Client: The target is an anti-sigma F factor antagonist from an unclassified Eubacteriales bacterium, possibly just one domain of it, and the binder is a nanobody.

Target sequence: MKLVYKCIGKNMVVKFIGEIDHHQSKTVREEIDSVIYNDNIKNIIFDFSNVDFMDSSGIGMILGRYKKVEDKDGKIFLVNVRGNLDDIFKISGLYSVAQKYNTVSEALEVV

Starting nanobody: EVQLQASGGGLVQAGGSLRLSCAASRSISDFAAMGWYRQAPGKQRELVASIFGDIANLYPDSVKGRFAISRDNAENTVYLQMNSLKPEDTAVYYCNTLTRSFRVFWGQGTQVTVSS

Folding the sequences together gives this model.
């Protein structure tokens, strides 16, 4: 599992390659948190184009990042969410604090 | 497996408050999340509150600031405090639990009716 990211101003676009489980969630959040601090990131766009499944530790990772940017009115965007992952995001309550868009470009238009 | 027993519904005037309870048949610390959903006639079931681990309490904008979810792990019970109730909050309220792999267990509903 790998994390690929790109910063565009105060926006971090994060793409996951592989499954996100509890063994890898700590490494993922430490890597993202380092970028948030170093590049003064306000908004995070999570790209799930290569993710079909996530357990509760993955949801916790996303929610933890929401809490980190909340104080500076930062937002979490979820893009390319498909099939079972959309169902997981609905039942977990994630859409109550994060915004769903179809593409990275659409999310970047509203930041 | 888990059985969930929701209670505390009733009839209340607009502006009033109710507290719902959801008692679980086993330890609620075993679950990734616990939540409350509601379904009004002719509408789809929608989330109104969730406790996700020790990380966050989640609310849709329609209830944020008015509803508060909490839990008592010693009593294996989840609560929903509903304040400033509106006629639009009239629905059957359901509690649920989610496992860490997102298997879902539902309780029976409790009716909340908010009169004008």

What does the site look like?

Consultant: It is mostly helical. The target's S56, I59, G60, L63, G64 and K67 form one stretch, and I88, K90, I91, S92, S96 and V97 another, with F53, M54, D55 and G93 in loops. Numbering is sequential along each chain, so it follows no antibody scheme. All the structures and binding outcomes here are computed predictions, not measurements.

Client: Each candidate mutates the nanobody and is compared with the baseline, the best design so far. What about L58->I in CDR2?

Consultant: That is expected to hurt, so the baseline stays. The binder's L58 rests against the target's L63, G93 and V97. Isoleucine trades G93 for target Y66 and K67, and binder K64 gains a salt bridge to target E70, but binder R100 loses its backbone hydrogen bond to target S56. Branching closer to the backbone may shift the whole fit.

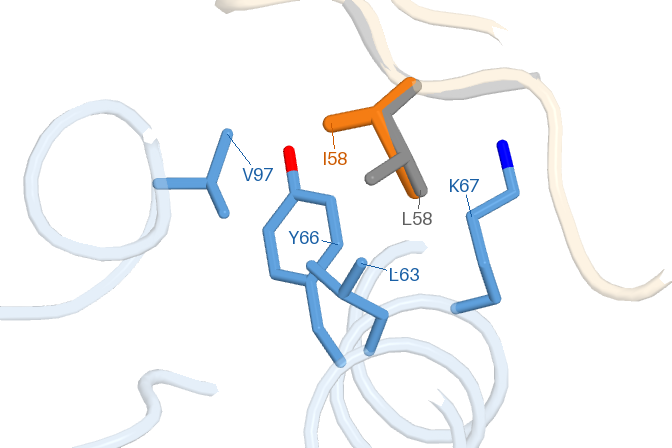
L58->I beside target L63, Y66, K67 and V97, with the old side chain gray, the new one orange and target residues blue. Here and below, any dashes link polar atoms that lie close in one sampled model; only those that persist from model to model count as bonds in the text.

Client: And Y59->S, also in CDR2?

Consultant: It is expected to hurt badly, with no reliable binding mode predicted. The binder's Y59 only grazes target S96, so contacts don't explain the loss. The ring may support the nanobody's own structure.

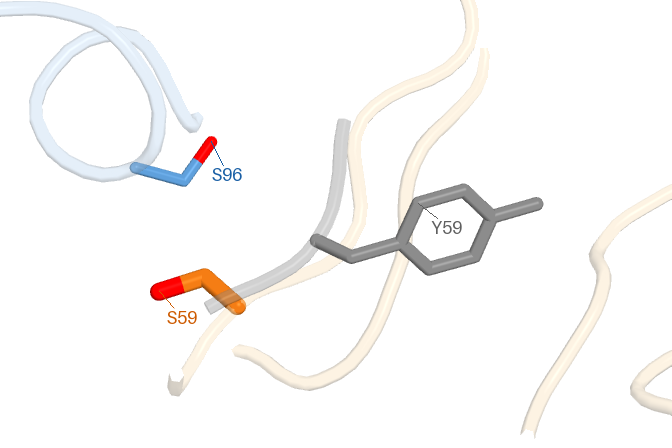
Y59->S near target S96.

Client: What if CDR2 takes F52->Q and A56->F together?

Consultant: Expect the pair to hurt severely. The binder's F52 lies against target S56, I59 and L63, while its A56 just brushes target L63. After the change, the complex cannot be modelled with confidence. A polar amide on a greasy patch could be responsible, as could crowding by the new ring.

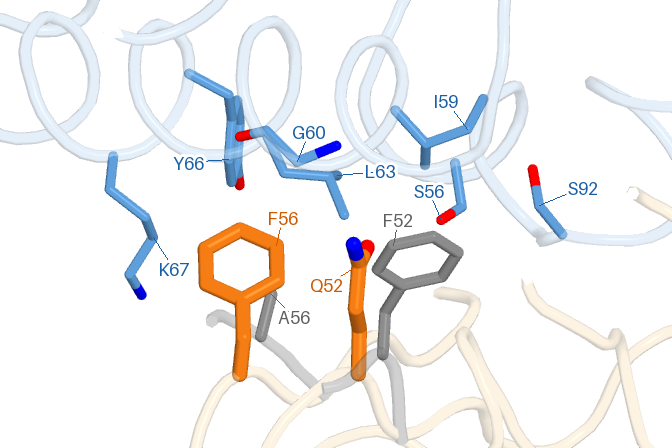
F52->Q and A56->F with target S56, I59, L63 and K67.

Client: How about V104->P in CDR3?

Consultant: This is expected to help, and it becomes the baseline. Proline keeps valine's contact with target I91, and binder F102 now reaches I91 too, though binder R100 sits less closely against target S56. Proline restricts the backbone, so it may hold CDR3 in a shape that suits this surface.

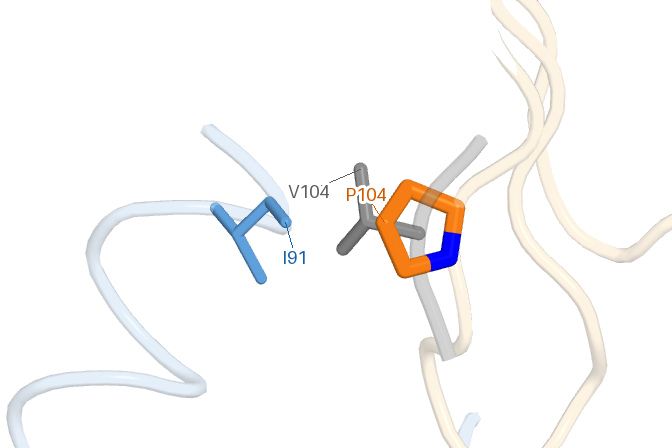
V104->P next to target I91.

Client: With P104 in place, what does L58->I do?

Consultant: Again it is expected to hurt. Isoleucine keeps target L63 and V97 but lets go of G93. Binder L47 picks up G93, and binder F52 and A56 reach target G60 and K67 respectively, apparently without compensating. Leucine and isoleucine are isomers, which points to shape as the issue.

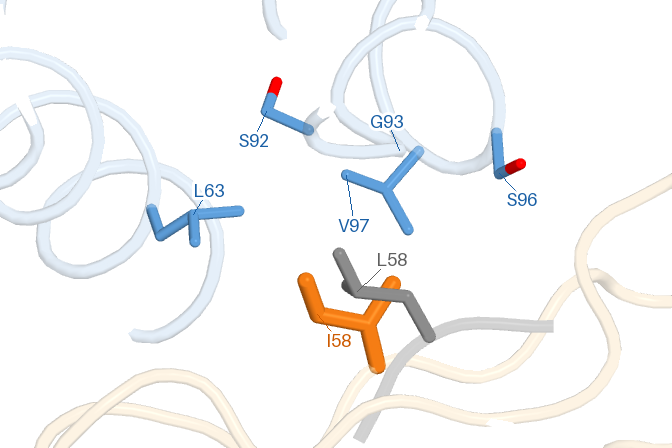
L58->I among target L63, G93 and V97.

Client: What about pairing F52->I with I55->V in CDR2?

Consultant: Together they are expected to hurt a great deal, leaving no dependable pose. In the baseline, binder F52 covers target S56, I59 and L63, and binder I55 covers target G60 and L63. Both replacements are hydrophobic but smaller, so they may leave this helix poorly covered. Their separate effects are unknown.

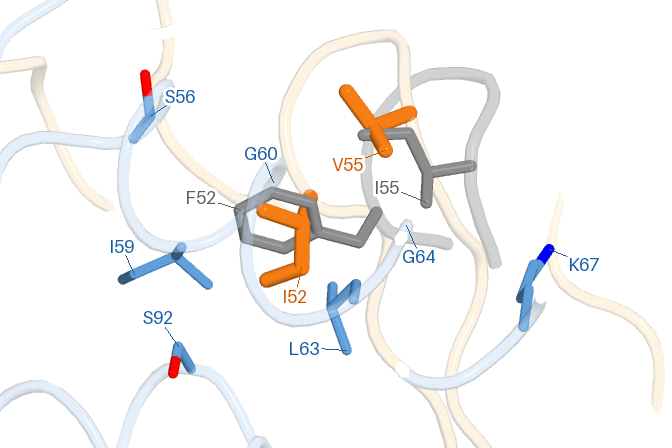
F52->I and I55->V facing target S56, I59, G60 and L63.

Client: And L98->W in CDR3?

Consultant: Tryptophan is expected to hurt heavily, and the prediction settles on no convincing complex. The binder's L98 presses against target I91, which binder F102 and P104 also touch. A broad, rigid double ring probably fits poorly in that shared space.

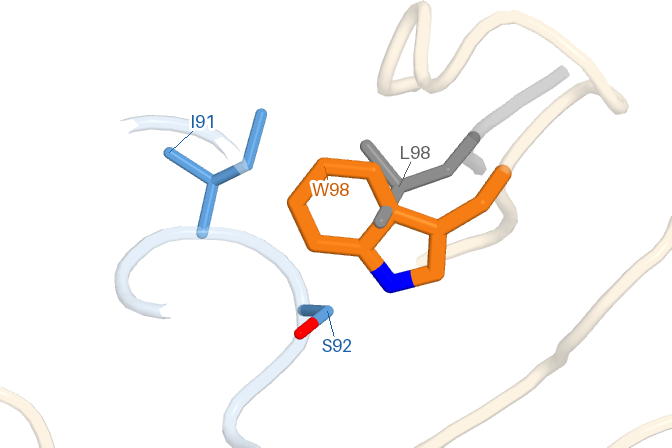
L98->W by target I91 and S92.

Client: What happens with F102->G, further along CDR3?

Consultant: It is expected to hurt sharply. The binder's F102 spans target D55, S56, I59, I88, I91 and S92, whereas glycine makes only glancing contact with I88. Binder Y37 and S50 gain hydrogen bonds to the backbone of target K90 and S92 respectively, yet these seem a poor exchange. Removing the side chain likely leaves a gap and loosens the loop.

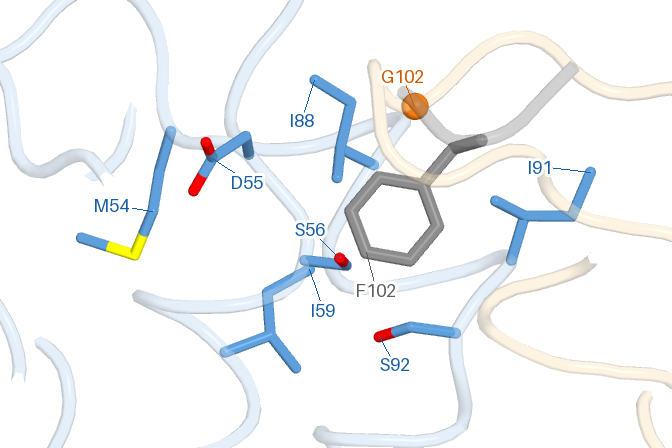
F102->G with target D55, S56, I59, I88, I91 and S92.

Client: How does L58->V fare?

Consultant: Valine is expected to hurt considerably. The binder's leucine links target L63 with G93 and V97, but with valine no trustworthy arrangement emerges. It branches early like isoleucine and is shorter still, so it may be unable to span that surface.

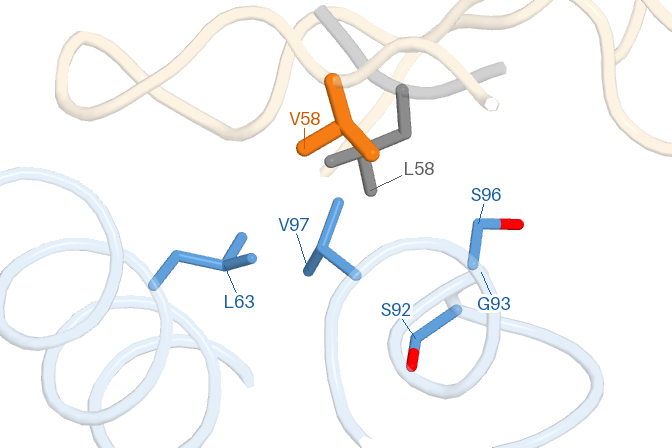
L58->V near target L63, G93 and V97.

Client: And P104->L?

Consultant: That is expected to hurt greatly, so proline stays. The binder's P104 sits against target I91, while the leucine version cannot be placed with any certainty. Valine and proline both give a pose and both are compact, suggesting limited room here. Leucine also gives up proline's rigidity.

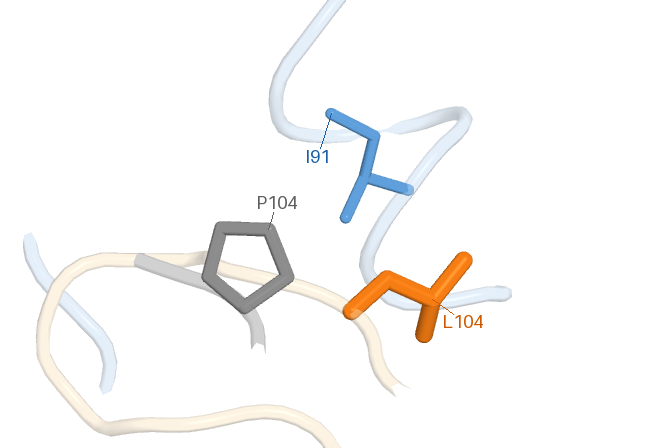
P104->L beside target I91.

Client: What about L58->M?

Consultant: Methionine is expected to hurt. It reaches the same target residues as leucine, L63, G93 and V97, although binder F102 slips off target I91. The local contacts don't account for the result. A more flexible chain may fill the space less snugly, consistent with leucine outdoing each substitute.

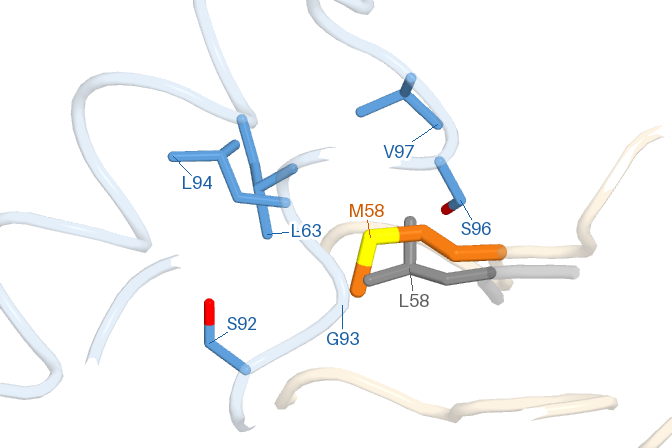
L58->M among target L63, G93 and V97.

Client: What does R100->A do in CDR3?

Consultant: It is expected to make little difference, and the baseline keeps arginine. The binder's R100 forms a backbone-to-backbone hydrogen bond with target S56, and alanine preserves it. That bond needs no particular side chain, which probably explains why the charge is dispensable.

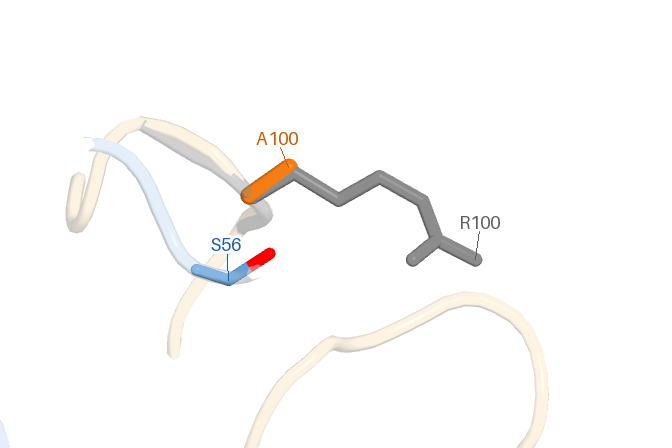
R100->A at target S56.

Client: And A32->T in CDR1?

Consultant: The expectation is that it hurts. The binder's A32 skims target S56, and threonine presses against it more fully. More contact need not mean a better fit, and a branched side chain may crowd the spot where CDR3 also meets that serine.

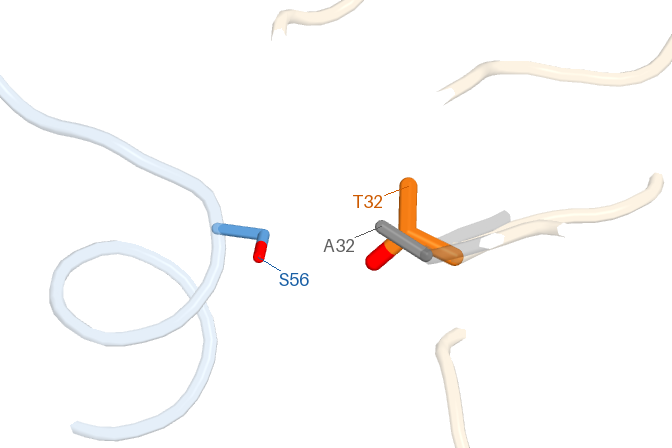
A32->T next to target S56.

Client: How about F52->E?

Consultant: Glutamate is expected to hurt drastically, and no credible pose remains. The binder's phenylalanine lies across target S56, I59 and L63, and burying a negative charge against those last two would be costly. This single mutation also supports the idea that losing the ring contributes to the earlier paired results.

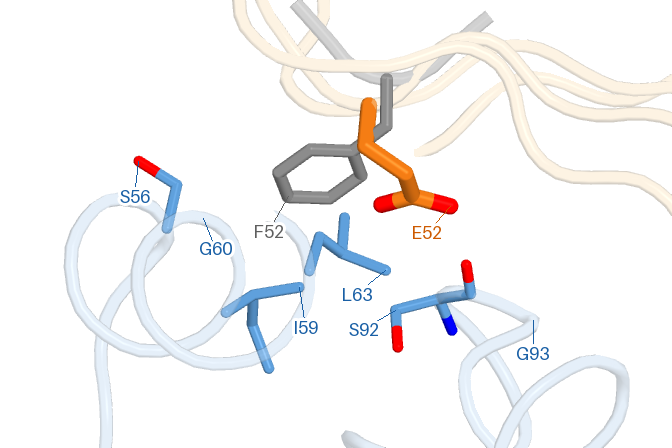
F52->E facing target S56, I59 and L63.

Client: What about F102->T?

Consultant: Threonine is expected to help, making this the new baseline. It keeps target D55 and I88, gives up the ring's other contacts and adds a hydrogen bond to the backbone of target M54. Binder L98 now reaches target S92, framework W106 meets target I91, and the R100 backbone gains another hydrogen bond to target S56. A smaller side chain may let the loop settle closer while still filling space that glycine leaves empty.

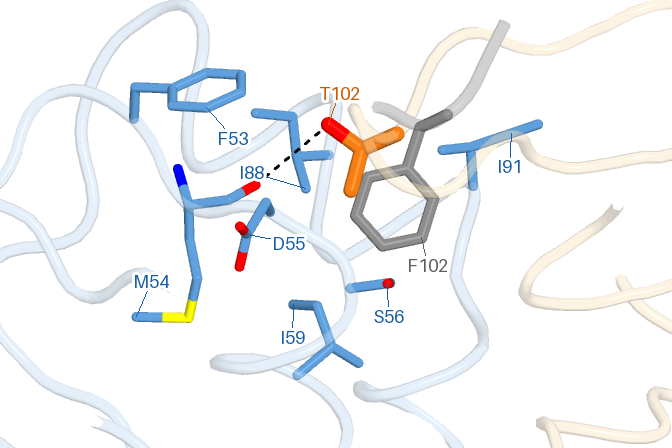
F102->T with target M54, D55, S56, I59 and I88.

Client: From there, what if M34->V in CDR1 comes with T102->L?

Consultant: The combination is expected to help, and the baseline takes both. Binder L102 lies against target D55, S56 and I59, giving up threonine's contact with target I88 and its bond to M54, while binder L98 loses target S92. So that hydrogen bond is not essential, and nonpolar contact may serve instead. Binder position 34 has no lasting target contact either way, but could act through the fold, so neither mutation earns the credit alone.

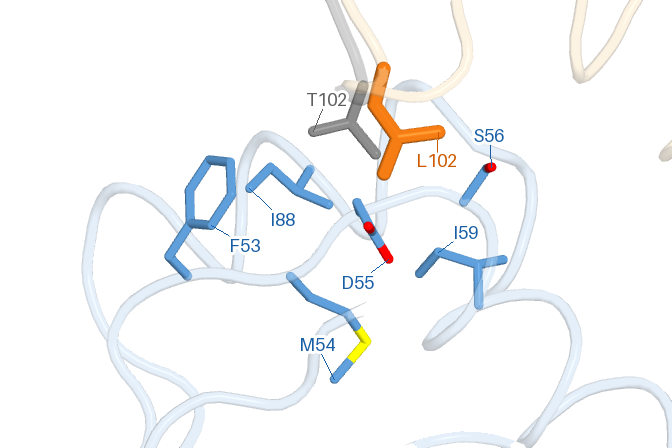
T102->L with target M54, D55, S56, I59 and I88.

Client: And A32->V together with L98->I?

Consultant: These are expected to hurt substantially. Binder V32 leans on target S56, which alanine only skims, while binder I98 has just a light touch on target I91 and S92 in place of leucine's firm contact with I91. Binder L58 also loses target G93, though binder A56 gains target K67. Crowding at 32, as suspected for threonine, and a poorer fit at 98 could each contribute.

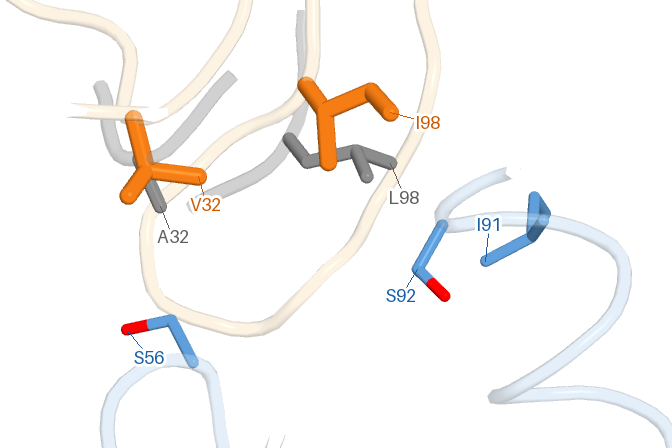
L98->I and A32->V with target S56, I91 and S92.

Client: What about I28->L in CDR1 with A56->G in CDR2?

Consultant: This pair is expected to hurt, so neither is kept. Neither binder position holds a consistent target contact before or after, yet the interface shifts. Binder L58 leaves target G93 and V97 for Y66, and binder L98 leaves target I91. Binder F52 gains target G60, and the backbone of binder N57 bonds to target K67. Altered loop shapes may be drawing the nanobody away from the region around target I91.

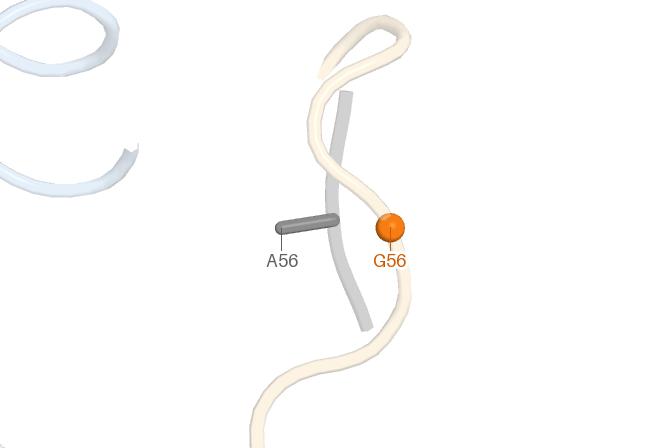
A56->G, with no target residue close enough to be drawn.

Client: Which design comes out best overall?

Consultant: The one carrying M34->V, F102->L and V104->P. It is predicted to bind far better than the starting nanobody, and its interface is modelled with confidence.

Final sequence: EVQLQASGGGLVQAGGSLRLSCAASRSISDFAAVGWYRQAPGKQRELVASIFGDIANLYPDSVKGRFAISRDNAENTVYLQMNSLKPEDTAVYYCNTLTRSLRPFWGQGTQVTVSS

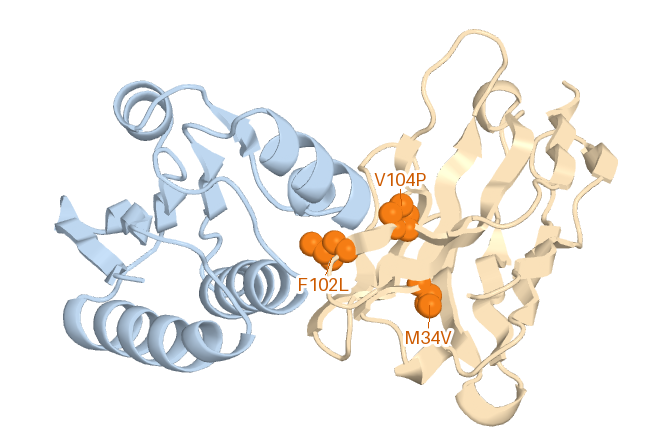
The final complex, with the target pale blue, the binder pale orange and side chains that differ from the start as orange spheres.

Client: So what does this target want from a binder?

Consultant: The predictions favor well-fitted hydrophobic side chains over two neighboring patches. Around target I59, G60 and L63, they favor the binder's aromatic F52 alongside I55, with leucine at 58 reaching across to target G93 and V97. Around target I91, they favor binder L98 and a compact, rigid P104. The binder's framework joins in, with W106 against I91, Y37 bonded to its backbone and L47 against target G93.

Near target D55 and S56, they favor a medium-sized side chain at binder 102, either threonine or, in company with V34, leucine. Binder position 100 contributes through its backbone and tolerates alanine, while 32 appears best kept small.

The predictions argue against a negative charge at binder 52, isoleucine, valine or methionine at 58, tryptophan at 98, glycine at 102 and leucine at 104. They also favor keeping binder Y59, a reminder that a residue can matter while making almost no contact with the target.